Client: Which surface of the target does this minibinder cover?

Consultant: Its two helices lie across a mostly helical face of a DUF4296 domain-containing protein from Bacteroidota, covering a hydrophobic patch edged by charged and polar side chains. Every structure and binding effect discussed here is computed, not measured.

Client: The target sequence is: MRHNVRTKILLLWFISALCACSSESKELPENILSKEEMVAIITDAQILDAAQKALSVPSKERKAIRDTNFTIVFNKYNTNAQMFDSSLKVYTLHPKLMGEIMEEVAENINAQN

The starting binder is: MSEEEGEEESEEIREELREIFRKFRKATKKSFLRLAKKGGEEDDEEDEAAGEFFDELQELVMRLFEEE

A model of the two together, with the target as the first chain:
């Protein structure tokens, strides 16, 4: 009887520990876009922007076109501008991670040759 | 810890963020020039468009950092 009770208690503790382990692996808020998602969004948005020859329109219209292009890309990745901006803000506070994002964007752009 | 030390750390992060974009522009310069040449004639307008996109991205990054 006593061994069975201790075993059941230990099993409950193991379940709680598994949840805690999932939380321990994160240095960043859980509700932000991953580094990989940020890289994909920025890369795709740049490619779309370049394809549209933004220089042929007035500067006021170029900004609106870029916002529309980002919206198209956000929809592709099932996200939105608020989530992207919130995530980007977090990465600005962690320059090492921001640097890794931009390095991967550069690699993606350079690989398109 | 004084307020001046906190401001120095913030300025260091600002400089790191600026350097990230400077390195990015250096690393991608050949690719953007190559795309312009593939269009037939040299077309500095495509370089300027890519520059504007990432200038705006850098501006957003700096603004979000300052907003905290």
């Amino acid at each position: 009887m006593r061994h069975n009770v201790r075993t059941k208690i230990l099993l409950l503790w193991f379940i709680s520990a598994l949840c805690a382990c999932s939380s321990e692996s994160k240095e960043l808020p859980e509700n932000i876009l991953s580094k990989e998602e940020m890289v994909a969004i920025i890369t795709d948005a740049q490619i779309l922007d370049a394809a549209q020859k933004a220089l042929s329109v007035p500067s006021k219209e170029r900004k609106a076109i870029r916002d529309t292009n980002f919206t198209i890309v956000f929809n592709k990745y099932n996200t939105n501008a608020q989530m992207f901006d919130s995530s980007l803000k977090v990465y600005t506070l962690h320059p090492k991670l921001m640097g890794e994002i931009m390095e991967e964007v550069a690699e993606n752009i350079n690989a398109q040759n | 810890m004084s307020e001046e030390e906190g401001e120095e750390e913030s300025e260091e992060i600002r400089e790191e963020l600026r350097e990230i974009f400077r390195k990015f522009r250096k690393a991608t310069k050949k690719s953007f020039l190559r795309l312009a040449k593939k269009g037939g004639e040299e077309d500095d307008e495509e370089d300027e468009a890519a520059g504007e996109f990432f200038d705006e991205l850098q501006e957003l990054v700096m603004r979000l950092f300052e907003e905290e």

What does E16Q/E68D do?

Consultant: The predicted effect is positive, so this candidate becomes the incumbent, the best design so far and the base for further substitutions. Binder Q16 rests on target P95 as E16 did, while D68 loses a backbone hydrogen bond to target K89. These contacts don't explain the gain.

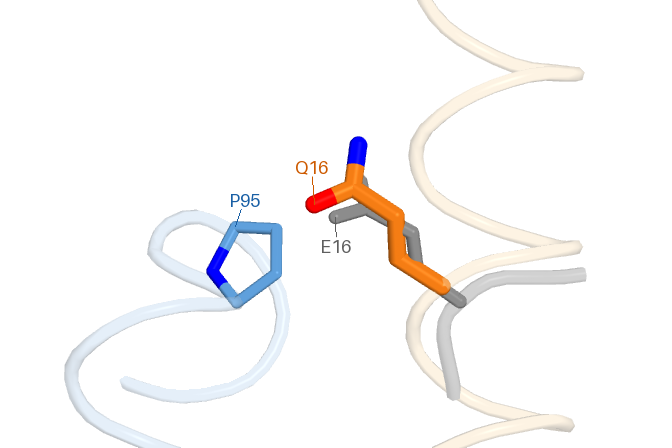
E16Q beside target P95, with the old side chain gray, the new one orange and target residues blue. Only one of the repeated predictions is pictured each time, with dashes for its possible hydrogen bonds; the text goes by what most predictions agree on, which may be fewer bonds.

Client: What about F54M/F65V?

Consultant: The modelled interface deteriorates, and the incumbent stays. Binder M54 keeps target Q46 and M102 but loses I109. Where F65 lay against target T92 and L93, valine only grazes T92. Either lost ring could be responsible.

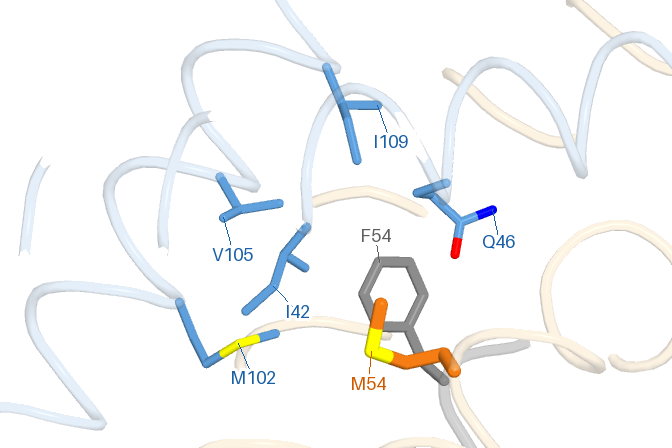
F54M with target Q46, M102 and I109.

Client: And S31N/A50N/E56D/F65L?

Consultant: This candidate is predicted to bind more weakly. Binder N31 loses serine's hydrogen bond to target N110, L65 only brushes target T92 and L93, and N50 remains marginal. D56 keeps its salt bridge to target R66, but binder E52 loses its own. Several losses may add up.

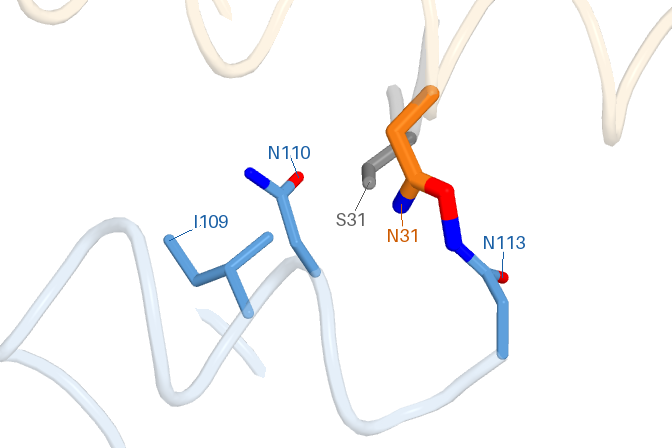
S31N with target I109, N110 and N113.

Client: How does I13P/L17A/F54Y/V61E fare?

Consultant: It is far less likely to bind, by the model, and has no reliable placement. Proline may disrupt the first helix, alanine shortens a side chain that reached target T92 and M98, and glutamate puts charge where valine met target L88 and T92. Tyrosine's share is unclear.

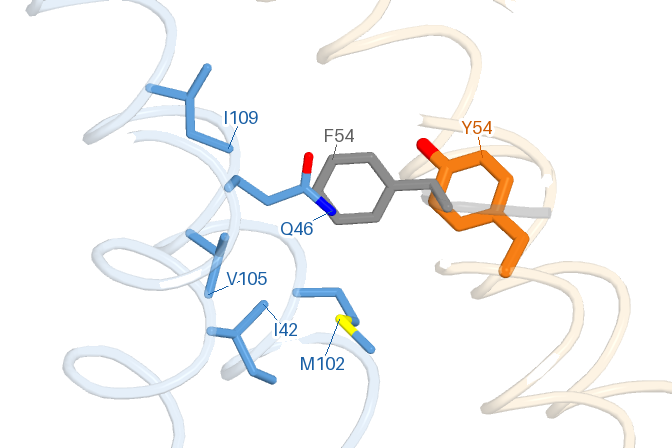
F54Y with target Q46, M102 and I109.

Client: What happens with L17E/E46D/F53L/L60I?

Consultant: The predicted effect is strongly negative, with no dependable pose to inspect. In the incumbent, binder F53 nestles among target A45, Q46, D49, R66 and F70, a site leucine may fill poorly. A charge at binder position 17, near target M98, could also hurt.

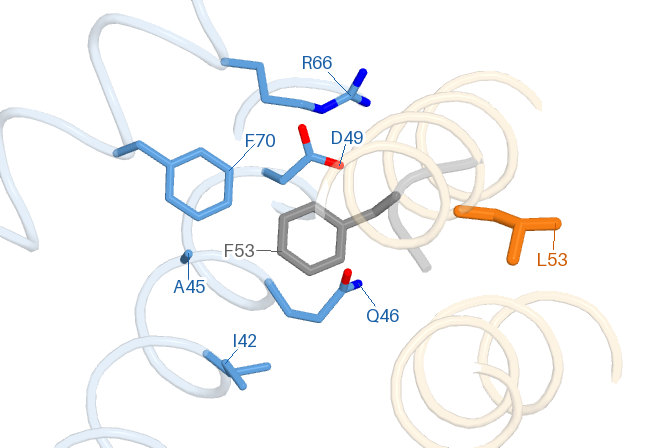
F53L laid onto the earlier design's pose, with target A45, Q46, D49, R66 and F70.

Client: And D47A/L64N?

Consultant: The pair is predicted to impair binding. Binder position 47 has no stable target contact either way, which points to L64N. The polar asparagine still meets target K89, but the backbone hydrogen bond to it disappears, along with the packing against target L88.

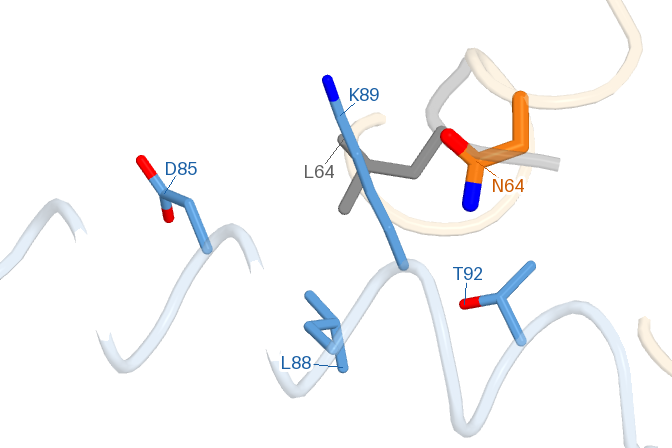
L64N with target D85, L88, K89 and T92.

Client: What comes of E52D/E56L?

Consultant: The modelled interface deteriorates sharply. Binder D52 still pairs with target R66 and adds a backbone hydrogen bond to target D49, but L56 gives up its predecessor's R66 salt bridge and finds no lasting partner. That lost charge pair may outweigh the packing gained elsewhere.

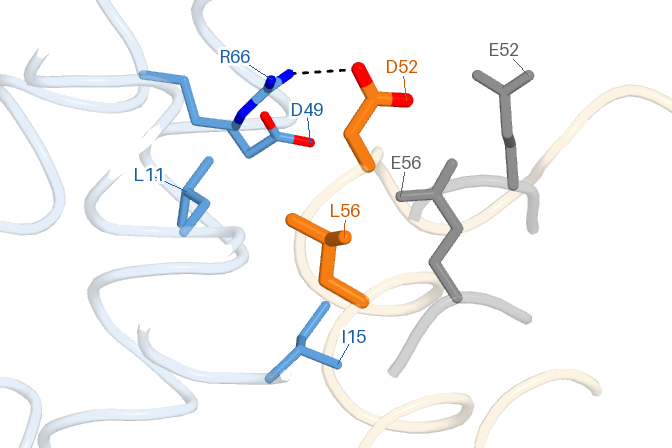
E52D/E56L with target D49 and R66, the old binder laid onto the new pose.

Client: How about F32Y/R34Q?

Consultant: Binding is predicted to be weaker. Binder Y32 hydrogen-bonds to target D49 and trades I109 for A50 and K53, while Q34 scarcely reaches target N113, which arginine lay against. Binder F21 and L57 also lose target M102, so the new polar contact may come at the expense of central packing.

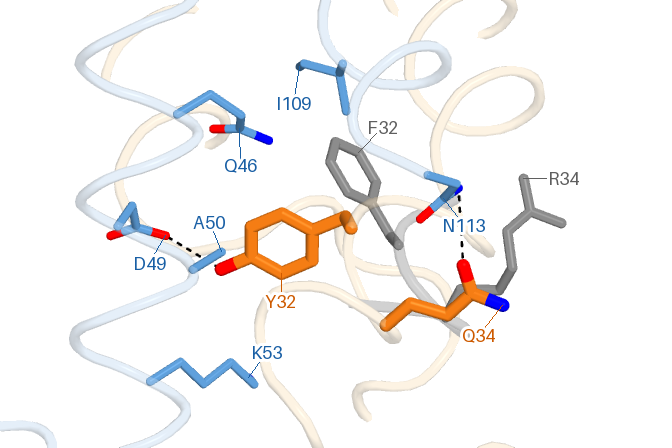
F32Y/R34Q with target D49, A50, K53, I109 and N113.

Client: What does F53Y/D68L do?

Consultant: It is predicted to impair binding severely. Binder Y53 loses target A45, Q46, R66 and F70, lying against D49 and K53 instead, and binder E52 loses its R66 salt bridge. The added hydroxyl probably doesn't suit phenylalanine's niche. L68 gains packing with target K89 and L93, without rescuing the candidate.

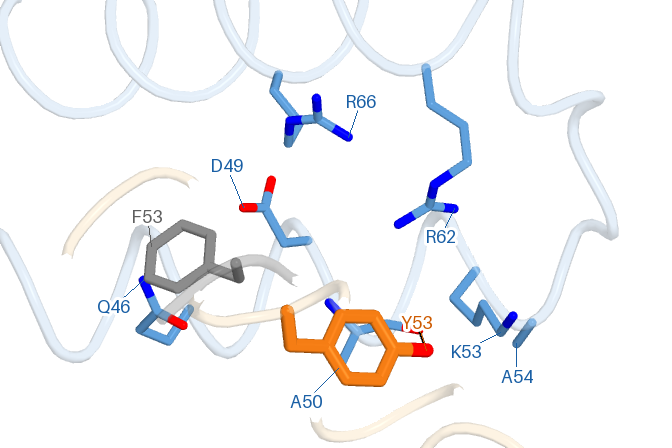
F53Y with target Q46, D49, K53 and R66.

Client: And L17V/F65Q?

Consultant: The predicted effect is negative. Binder V17 loses target M98 and hardly reaches T92. Q65 hydrogen-bonds to the target's T92 backbone but lets go of L93. Both positions surrender hydrophobic contact, which may explain the result.

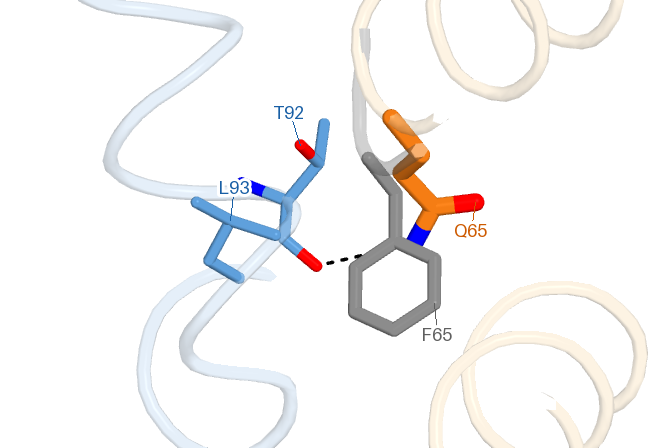
F65Q with target T92 and L93.

Client: Where does I20V/L64Y land?

Consultant: It is less likely to bind, by the model. The shorter binder V20 keeps target M98, G99 and M102 but loses P95. Y64 adds target D85, yet the backbone hydrogen bond to K89 goes, perhaps because the bulkier ring shifts the helix end.

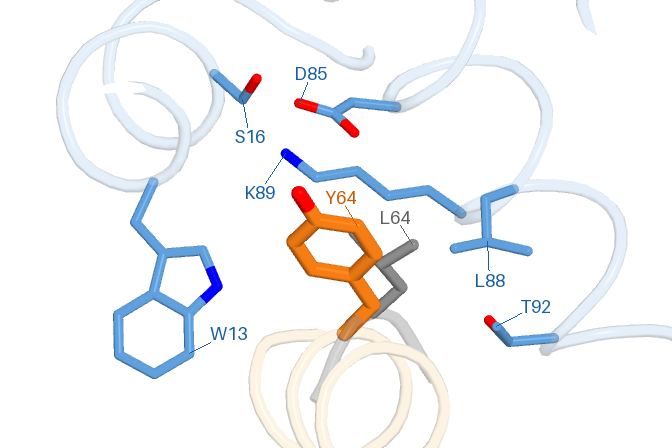
L64Y with target D85, L88 and K89, the old binder laid onto the new pose.

Client: What about L17H/F32I/E41L/F54M?

Consultant: The modelled interface improves, and all four substitutions enter the incumbent. Binder H17 gives up target M98 but hydrogen-bonds to the T92 backbone while still packing there. I32 and M54 both lose target I109, which binder T28 picks up, and M54 retains only target M102. L41, in the binder's loop, skims target K53 and A54, and binder A49 gains a backbone hydrogen bond to K53. The new hydrogen bonds may offset the lost packing, but no single substitution can take credit.

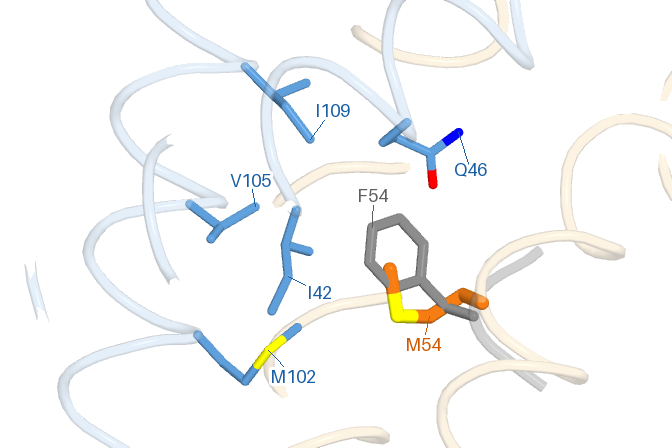
F54M with target I42, Q46, M102, V105 and I109.

Client: How does F53P/D68L compare with that incumbent?

Consultant: It is predicted to bind far more weakly. Binder P53 meets only target D49 and K53, and binder E52 loses its salt bridge to target R66. Proline removes the aromatic ring and probably strains the helix. L68 again reaches target K89 and L93, though its own effect can't be separated.

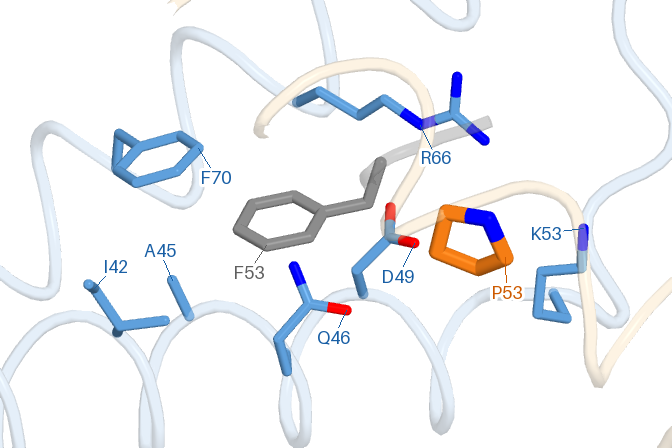
F53P with target A45, D49, K53, R66 and F70.

Client: And F24L/E52R/M54F/L57F?

Consultant: Predicted binding is essentially unchanged, so the incumbent stays. Binder L24 loses target V105 and I109, and R52 replaces salt bridges to target R62 and R66 with a like charge near R62. Meanwhile, F54 trades target M102 for Q46 and I109, F57 adds target F70, F84 and L88, and binder E56 pairs with R62. Gains and losses plausibly cancel.

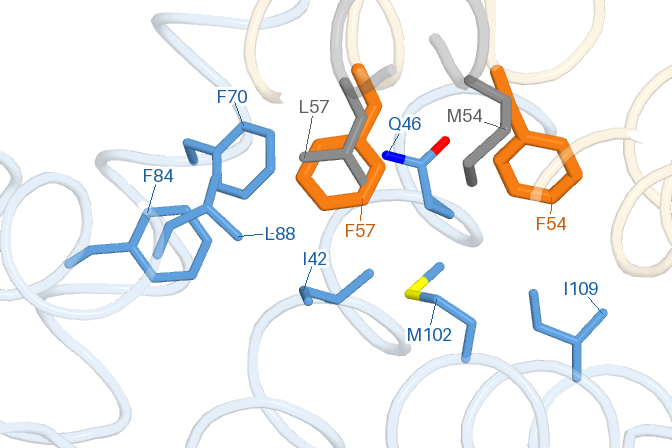
M54F/L57F with target Q46, F70, F84, L88, M102 and I109.

Client: What follows from L35V/F53N/L60F/L64I?

Consultant: The modelled interface deteriorates badly. Binder N53 only brushes target D49 and K53, and the vacated phenylalanine site is the likeliest cause. V35 exchanges target I47 for A51, and although F60 adds target D85 and K89, I64 loses D85, L88 and the backbone hydrogen bond to K89.

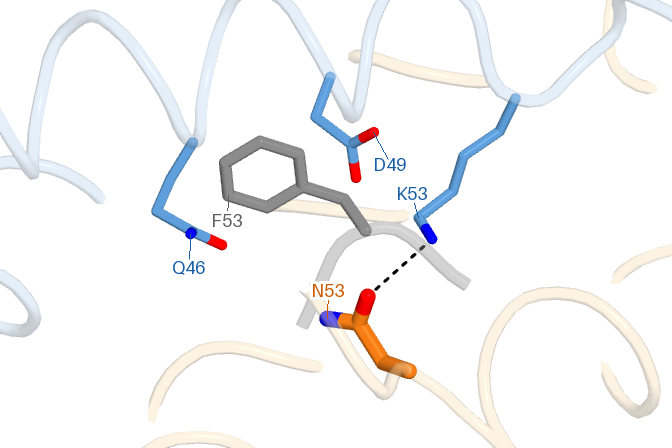
F53N with target Q46, D49 and K53, the old binder laid onto the new pose.

Client: How about R34Y/G39V/E52S/V61N?

Consultant: By the model, this candidate is much less likely to bind, and its pose is uncertain. It removes the binder arginine that hydrogen-bonded to target N113, the glutamate paired with target R62 and R66, and the valine against target L88 and T92. Since E52R was tolerated in other company, losing that acid may not be the whole explanation.

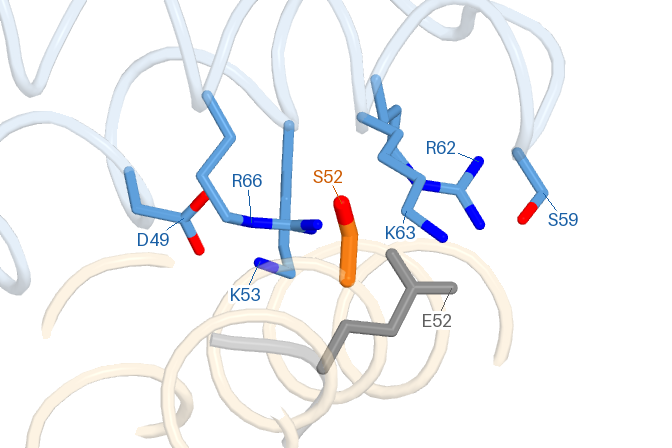
E52S laid onto the earlier design's pose, with target R62, K63 and R66.

Client: What does F24L/G39N do?

Consultant: The predicted effect is about neutral, and neither substitution is kept. Binder L24 again holds target M102 and A106 while losing V105 and I109. N39 settles against target A51, which glycine only grazed. Either that compensates, or the ring at binder position 24 is dispensable.

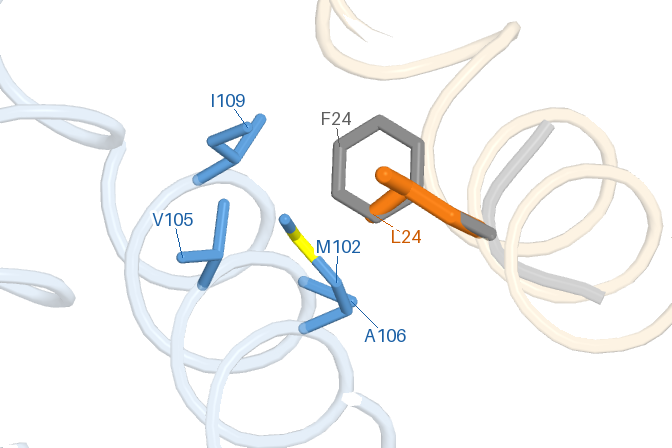
F24L with target M102, V105, A106 and I109.

Client: Which design comes out best overall?

Consultant: The incumbent carrying E16Q/L17H/F32I/E41L/F54M/E68D. It is predicted to bind far more tightly than the start, with a confidently modelled interface. Its sequence is: MSEEEGEEESEEIREQHREIFRKFRKATKKSILRLAKKGGLEDDEEDEAAGEFMDELQELVMRLFEED

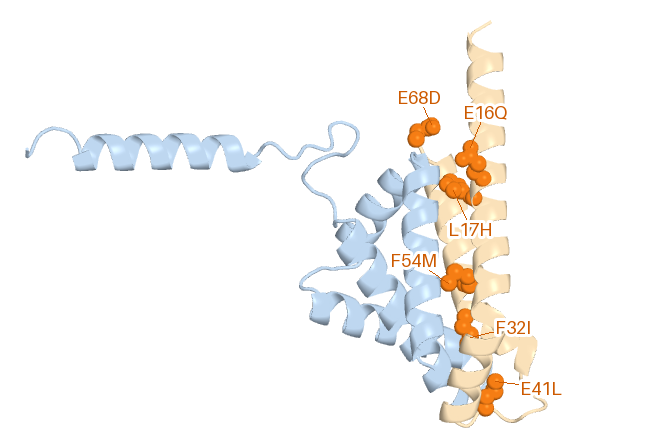
The final complex, with the target pale blue, the binder pale orange and side chains that differ from the start as orange spheres.

Client: So what does this target want from a binder?

Consultant: The predictions most clearly favor phenylalanine at binder position 53, against target A45, Q46, D49, R66 and F70. Every candidate replacing it falls far behind, though always with other substitutions present. Nearby, they favor acidic side chains facing target R62 and R66, particularly binder E56.

They also favor hydrophobic cover: binder V61, L64 and F65 over the target's L88 to L93 stretch, and binder positions 20, 24, 54 and 57 around target M102, with some freedom of size at the last three. At the edges, the best model has hydrogen bonds from binder H17 to the target's T92 backbone, and from binder S31 and R34 to the target's N110 and N113 region.

The predictions argue against proline within the helices, polar replacements at binder positions 61 and 64, and giving up the ring at 65. Extra contacts at the rim are no sure gain when established packing or charge pairing is lost.